# Nanobody variants against Streptococcus sigma-70 region 2

The target, sigma-70 region 2 from Streptococcus: MSANRDDYYKKEYERIVNRFIWNISIYGSMSDCYDACYQEAVDEIEKLYEKAYGSEDITSGLRNWALNTIKRYYLMNKKKVSEWVS

The starting nanobody, numbered sequentially along its chain: QWQLVESGGGLVQAGGSLRLSCTASGFTSPPYIMGWYRQTAGNEREWVAAINKNGRTKYADSVKGRFTISRDNAKNTVYLQMNSLKPEDTAVYYCAAILIYRDERFSFDFYWGQGTPVTVSS

This is the structural model for those sequences.
């Protein structure tokens, strides 16, 4: 029972992170899309955490991993992406 | 040495169709994302379409319903079928490959082809 729910949340956090990485790699050079994609991913992660009633121990670790991962991708690539459209 | 080789550009009348191809070779790891961008003189390159290794696609709003991207993973080739072409689709079309590093690098690298010109006359 809890293993299936934990697997569900693991897959959902991974999906949010993977979509964010894909979006910034494709859209990141367009106008406000880079920052907007980041904020949208943060919002989705927090909303998913709010839904995780009863699984907070495991989903807190997943939330922290997801937030840190998208933050590192966001920071590492921001300058590189801004230079590609010139 | 890596290569991205585009083909299929040309001159076509409005309402017509073209099919662009791009073959990737020589990359140290296969690109997770391949796609198409386009550029007109004096403007920034604009994203058109992308496809990942799993076949999931994304399109710019300006081309949705008219353009279709597809991928042959065995040939490491991506295609852009361009239908119902308009004069505003006139541009140099660039194939792009995006390598995503999911390890401690937290990074992606972006590679361009040389471009293939497309002219849509009215």

All structures and binding outcomes here are computed predictions, not laboratory measurements.

## CDR3 and CDR2

What happens when the nanobody's CDR3 takes the change Arg105Tyr?

The variant ranks far lower than the starting design, which remains the incumbent. Arg105 only grazes target Met76, yet with tyrosine there, no reliable binding arrangement is predicted. So slight a contact does not explain the drop.

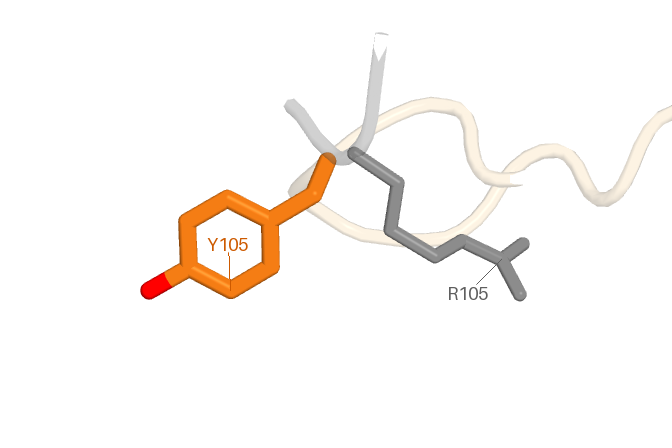
Arg105Tyr is laid onto the earlier pose, with the old side chain gray and the new one orange; target residues, blue in other close-ups, are too distant to be drawn. Only one of the repeated predictions is pictured each time, with dashes for its possible hydrogen bonds; only those that persist from model to model count as bonds in the text.

How do Arg56Phe in CDR2 and Ile98Asn in CDR3 fare together?

They underperform badly in silico. In the incumbent, Arg56 rests against target Trp22 and Ile98 against target Ser25, while the variant cannot be placed with confidence. A polar amide may be a poor substitute for isoleucine's nonpolar packing, but either change could be responsible.

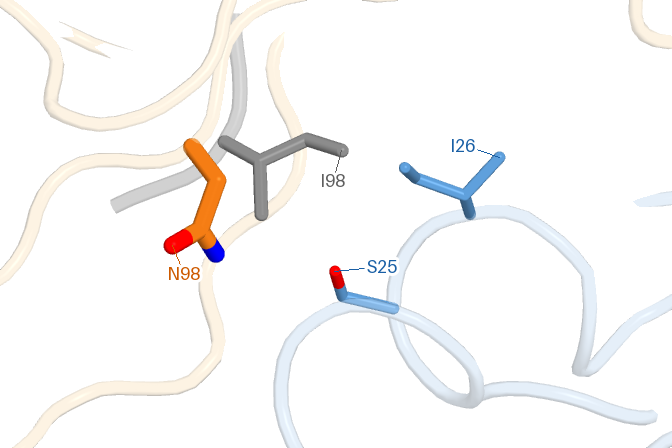
Ile98Asn is laid onto the earlier pose beside target Ser25 and Ile26.

What comes of three new aromatics, Ala50Tyr and Lys58Trp in CDR2 and Phe106Trp in CDR3?

This trial ranks far lower and yields no dependable pose. Ala50 originally touches target Ile26, and Lys58 lies along target Trp22 and Tyr27. Phe106 meets target Arg72 and Tyr73, with a backbone hydrogen bond to target Asn77. Every replacement is larger, so crowding is plausible, though its location is uncertain.

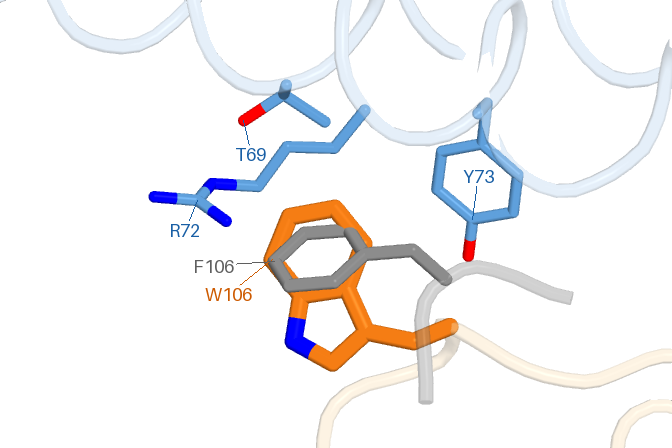
Phe106Trp is overlaid on the earlier pose near target Thr69, Arg72 and Tyr73.

## Position 108 and its neighbors

Where does Phe108Asp in CDR3 rank?

It ranks far lower, with no settled placement on the target. Phe108 nestles among target Ile24, Ser25, Asn77 and Val81, while its backbone hydrogen-bonds to target Asn77 and Lys80. Aspartate probably sacrifices that packing and puts a charge in a partly nonpolar site, where shedding water is costly.

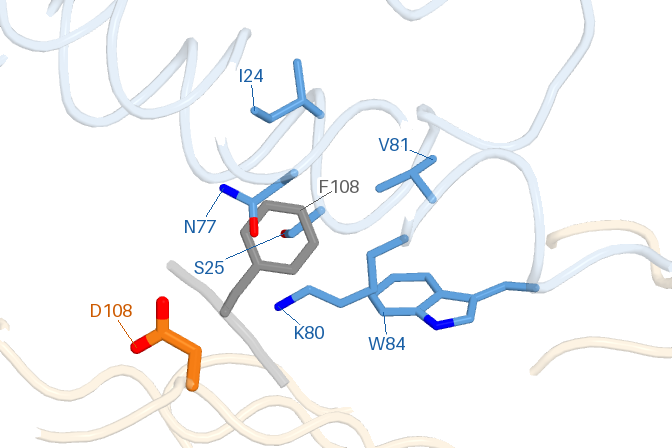
Phe108Asp is laid onto the earlier pose among target Ile24, Ser25, Asn77 and Val81.

And what of Phe108Ser, paired with Ile33Val in CDR1?

The pair also underperforms heavily in silico, leaving the pose uncertain. Valine trims a side chain that touches target Trp22, and serine removes the ring at binder position 108. Lost nonpolar bulk at 108 would fit the aspartate result, although this trial does not isolate it.

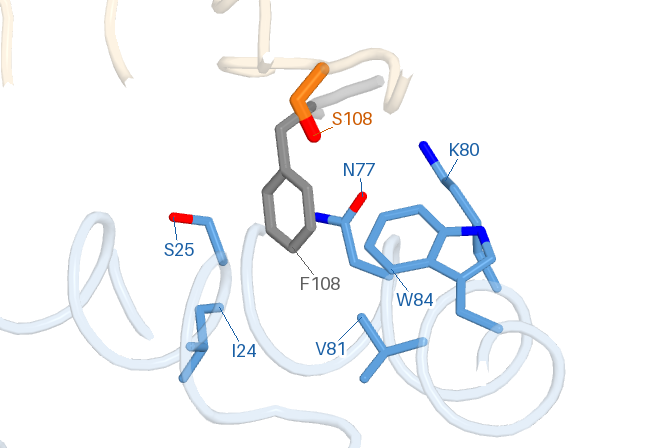
Phe108Ser is overlaid on the earlier pose near target Ile24, Ser25, Asn77 and Val81.

How does CDR3 respond to Ile100Leu, Ser107Thr and Phe110Leu?

The ranking is about the same, so the incumbent stays. Leu100 keeps the contact with target Ile21 and adds target Tyr73. Thr107 hydrogen-bonds to target Asn77 and Lys80, which serine only brushes, and Leu110 sits against target Trp84 as phenylalanine does. Binder Lys58 also gains a hydrogen bond to target Tyr27. Extra contacts need not raise a design's rank.

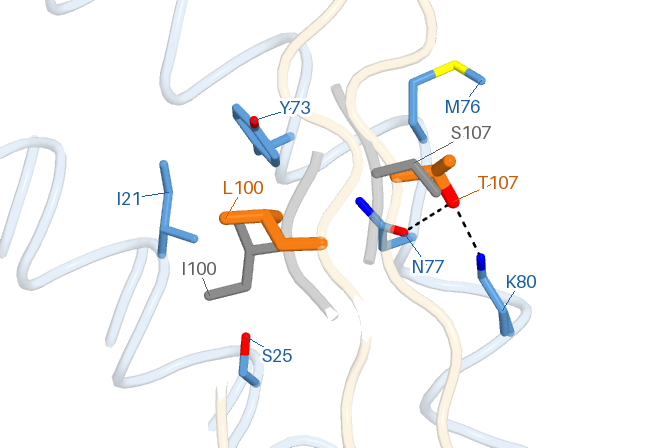
Ser107Thr and Ile100Leu appear with target Ile21, Tyr73, Asn77 and Lys80.

## Along the target helix from Trp22 to Tyr27

What does Ala50Phe do by itself in CDR2?

The design ranks far lower, and no convincing complex emerges. Alanine's methyl group fits against target Ile26, apparently with little room for a ring. That would also fit the earlier trial containing Ala50Tyr.

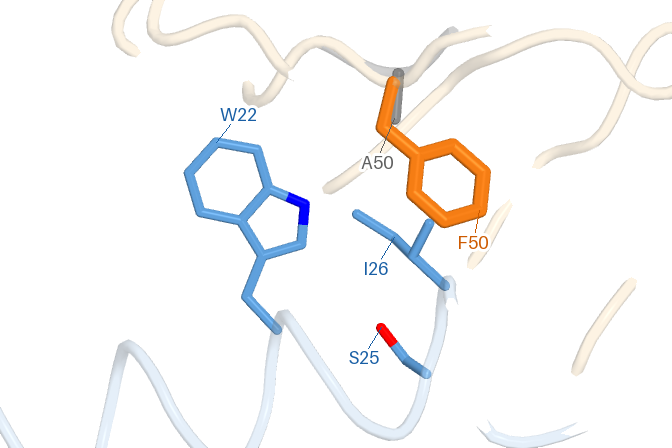
Ala50Phe is laid onto the earlier pose beside target Trp22, Ser25 and Ile26.

How does Phe108Ile in CDR3 compare with the incumbent?

It outperforms the starting design in silico and becomes the incumbent. Isoleucine retains the packing against target Ile24, Ser25 and Asn77, along with the backbone hydrogen bonds, and trades target Val81 for Tyr73 and Trp84. Unlike aspartate or serine it is hydrophobic, and its branched shape may fit between these helices better than a flat ring.

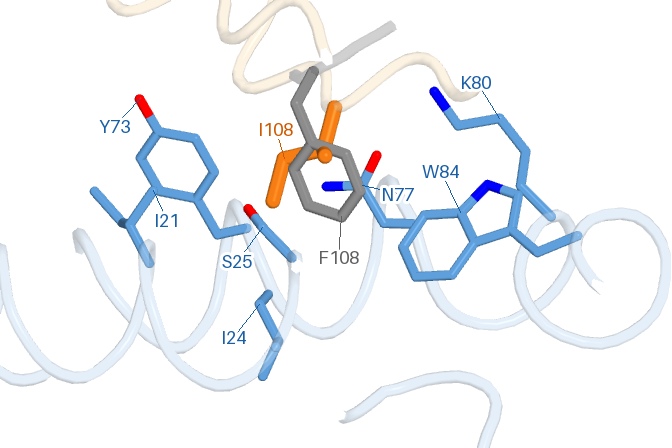
Phe108Ile is shown among target Ile24, Ser25, Tyr73, Asn77 and Trp84.

What follows from Ser107Asn together with Ile108Glu?

The result ranks far lower and lacks a trustworthy pose. The incumbent's Ser107 hydrogen-bonds to target Lys80, while Ile108 fills the site lined by target Ile24 and Tyr73. Glutamate probably brings the same buried-charge problem as aspartate, though the asparagine may contribute.

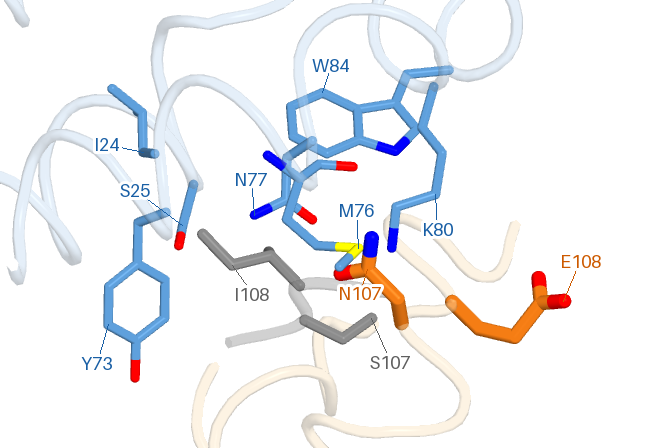
Ile108Glu and Ser107Asn are overlaid on the earlier pose near target Ile24, Tyr73, Asn77 and Lys80.

Where do Lys58Phe in CDR2 and Ile98Leu in CDR3 leave the design?

It underperforms by a wide margin in silico, with its placement unresolved. In the incumbent, Lys58 lies against target Trp22 and hydrogen-bonds to target Asn23 and Tyr27, while Ile98 touches target Ser25. A phenyl ring cannot make those bonds, and leucine branches differently from isoleucine. Either difference could matter.

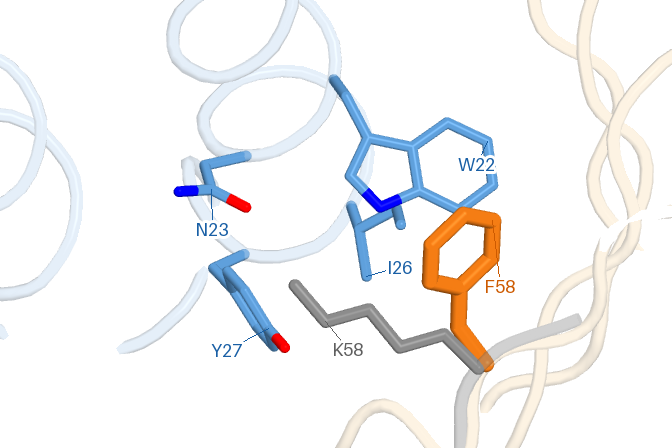
Lys58Phe is laid onto the earlier pose beside target Trp22, Asn23, Ile26 and Tyr27.

## Around target Trp22 and Trp84

What is the effect of Asn52Asp in CDR2 with Phe110Arg in CDR3?

The pair ranks higher, and both changes join Ile108 in the incumbent. Binder residue 52 rests against target Trp22 before and after. Phe110 contacts target Ser25 and Trp84; arginine keeps the tryptophan contact and adds hydrogen bonds to the backbone of target Ile24 and Ser25. Its long stem can pack while its tip donates to backbone carbonyls. This may explain the gain, though Asp52 could share the credit.

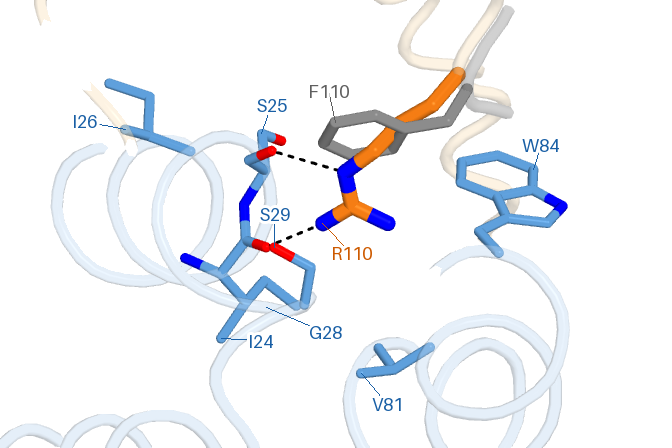
Phe110Arg appears with target Ile24, Ser25 and Trp84.

How do Asp52Pro and Ile100Val affect the ranking?

They leave it essentially level and are not carried forward. Proline still meets target Trp22, and valine touches target Tyr73 as well as Ile21. Elsewhere, binder Ile33 gains contact with target Ile26, and binder Glu44 hydrogen-bonds to the backbone of target Ser31. However, binder Ala50 leaves target Ile26, and binder Lys58 loses its bond to target Asn23. Gains and losses may cancel.

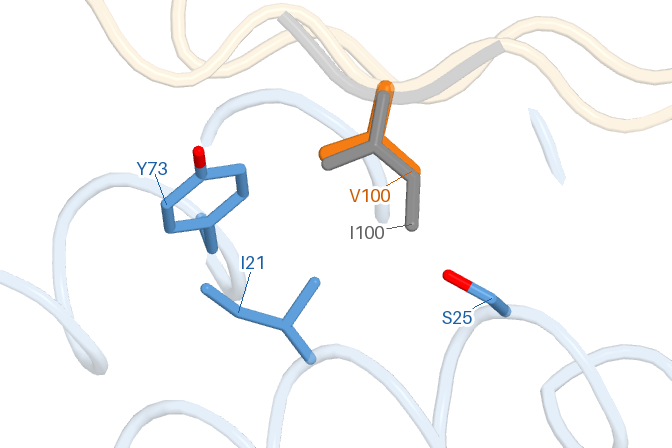
Ile100Val is shown beside target Ile21, Ser25 and Tyr73.

What happens with Lys58Val and Arg110Thr?

The variant ranks far lower, and the nanobody shifts on the target. Val58 touches target Met30 instead of Trp22 and Asn23. Thr110 makes no lasting contact, giving up arginine's hydrogen bonds and packing. Binder Ala50 also parts from target Trp22, and binder Ser107 loses its bond to target Lys80. Both replacements may be too short to reach the original partners.

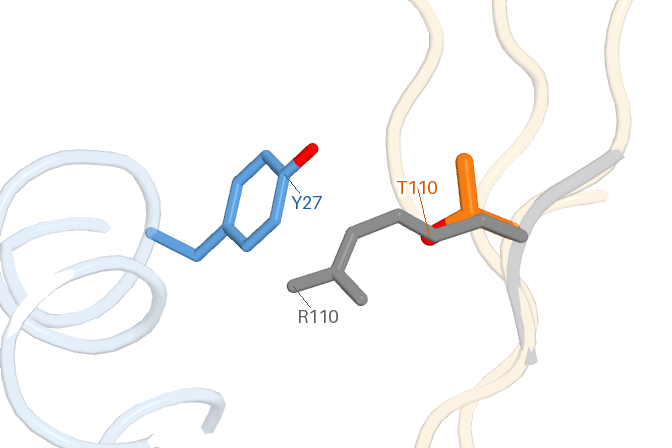
Arg110Thr appears near target Tyr27, with the old binder laid onto the new pose.

## Across CDR3 and the interface rim

How does the combination of Arg56Thr, Ile100Val and Arg105Asp perform?

It outperforms the incumbent in silico, and all three changes are kept. Before and after, binder residue 56 only skims target Trp22, as binder residue 105 does target Met76. Val100 adds target Tyr73 to its contact with target Ile21, but it does so in the level trial with Asp52Pro too. Reduced positive charge might help; the contacts alone do not explain the gain.

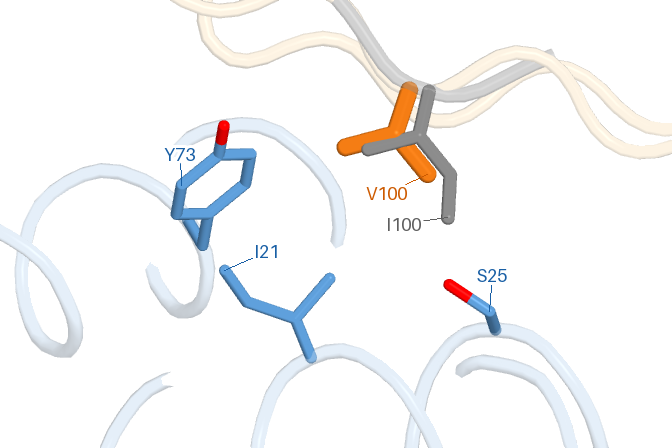
Ile100Val is drawn with target Ile21, Ser25 and Tyr73.

What do Arg102Tyr, Asp105Asn and Arg110Gly do within CDR3?

Together they rank far lower, in a displaced pose. Arg102 lightly touches target Asn18, Ile21 and Tyr73, whereas tyrosine settles against target Lys10, Glu14, Leu62 and Trp65. Asn105 has no steady partner, and Gly110 replaces arginine's contacts with a backbone hydrogen bond to target Val85. Despite other new contacts, binder Tyr101 loses its bond to target Tyr73, and binder Phe106 its packing there. Removing Arg110 may release the loop, but that change is not isolated here.

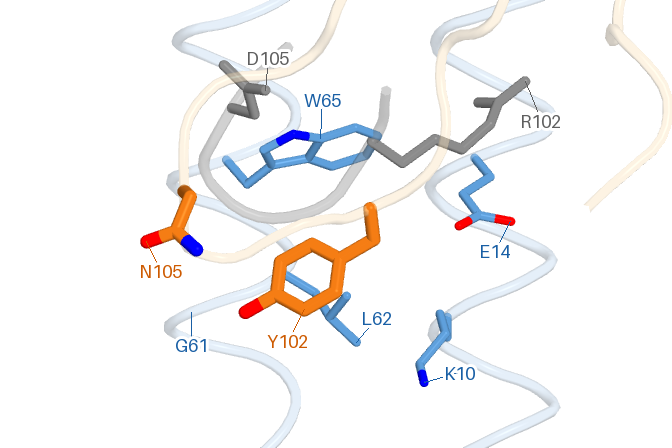
Arg102Tyr and Asp105Asn appear with target Lys10, Glu14, Leu62 and Trp65, the old binder laid onto the new pose.

How does Arg110Asn fare alone?

It underperforms severely in silico, and no reliable pose is found. Asparagine can donate hydrogen bonds, but is probably too short to reach the backbone of target Ile24 and Ser25 while lying against target Trp84. This single change shows how much the incumbent's rank depends on position 110.

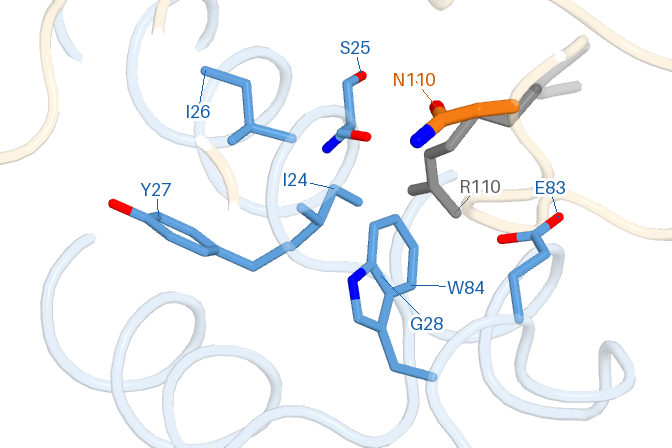
Arg110Asn is laid onto the earlier pose near target Ile24, Ser25 and Trp84.

## The whole interface

The best design overall carries Asn52Asp, Arg56Thr, Ile100Val, Arg105Asp, Phe108Ile and Phe110Arg. It ranks far higher than the start, and its interface is predicted with confidence.

Its sequence: QWQLVESGGGLVQAGGSLRLSCTASGFTSPPYIMGWYRQTAGNEREWVAAIDKNGTTKYADSVKGRFTISRDNAKNTVYLQMNSLKPEDTAVYYCAAILVYRDEDFSIDRYWGQGTPVTVSS

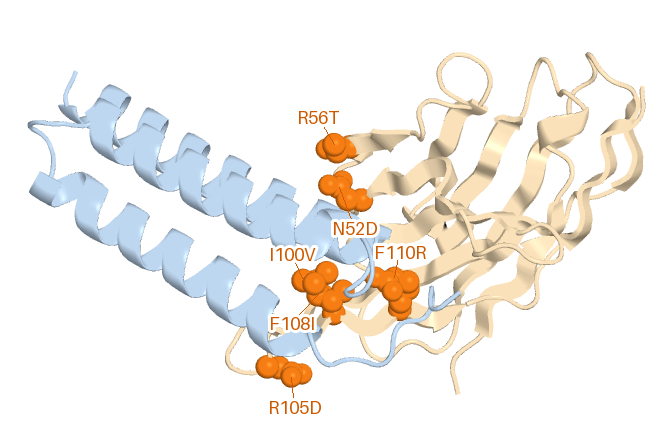
The whole complex shows the target in pale blue and the binder in pale orange, with side chains that differ from the start as orange spheres.

What does this target want from a binder?

The predictions favor a branched hydrophobic side chain, isoleucine, at binder position 108, between target Ile24 and Tyr73. At 110 they favor arginine, which bridges target Trp84 and the backbone of target Ile24 and Ser25, although phenylalanine and leucine also preserve the tryptophan contact. In support, binder Val100 and Phe106 pack against target Tyr73, and binder Asp109 forms a salt bridge with target Lys80.

Around target Trp22 and Ile26, the favored design keeps a small Ala50, a long, hydrogen-bonding Lys58 and the framework aromatics Tyr37 and Trp47, while binder position 52 seems more tolerant.

The predictions argue against acidic or small polar residues at binder position 108, short polar residues or glycine at 110, aromatic rings at 50 and tyrosine at 105. They also lean toward keeping Lys58 and Ile98, though replacements there are tested only alongside other changes.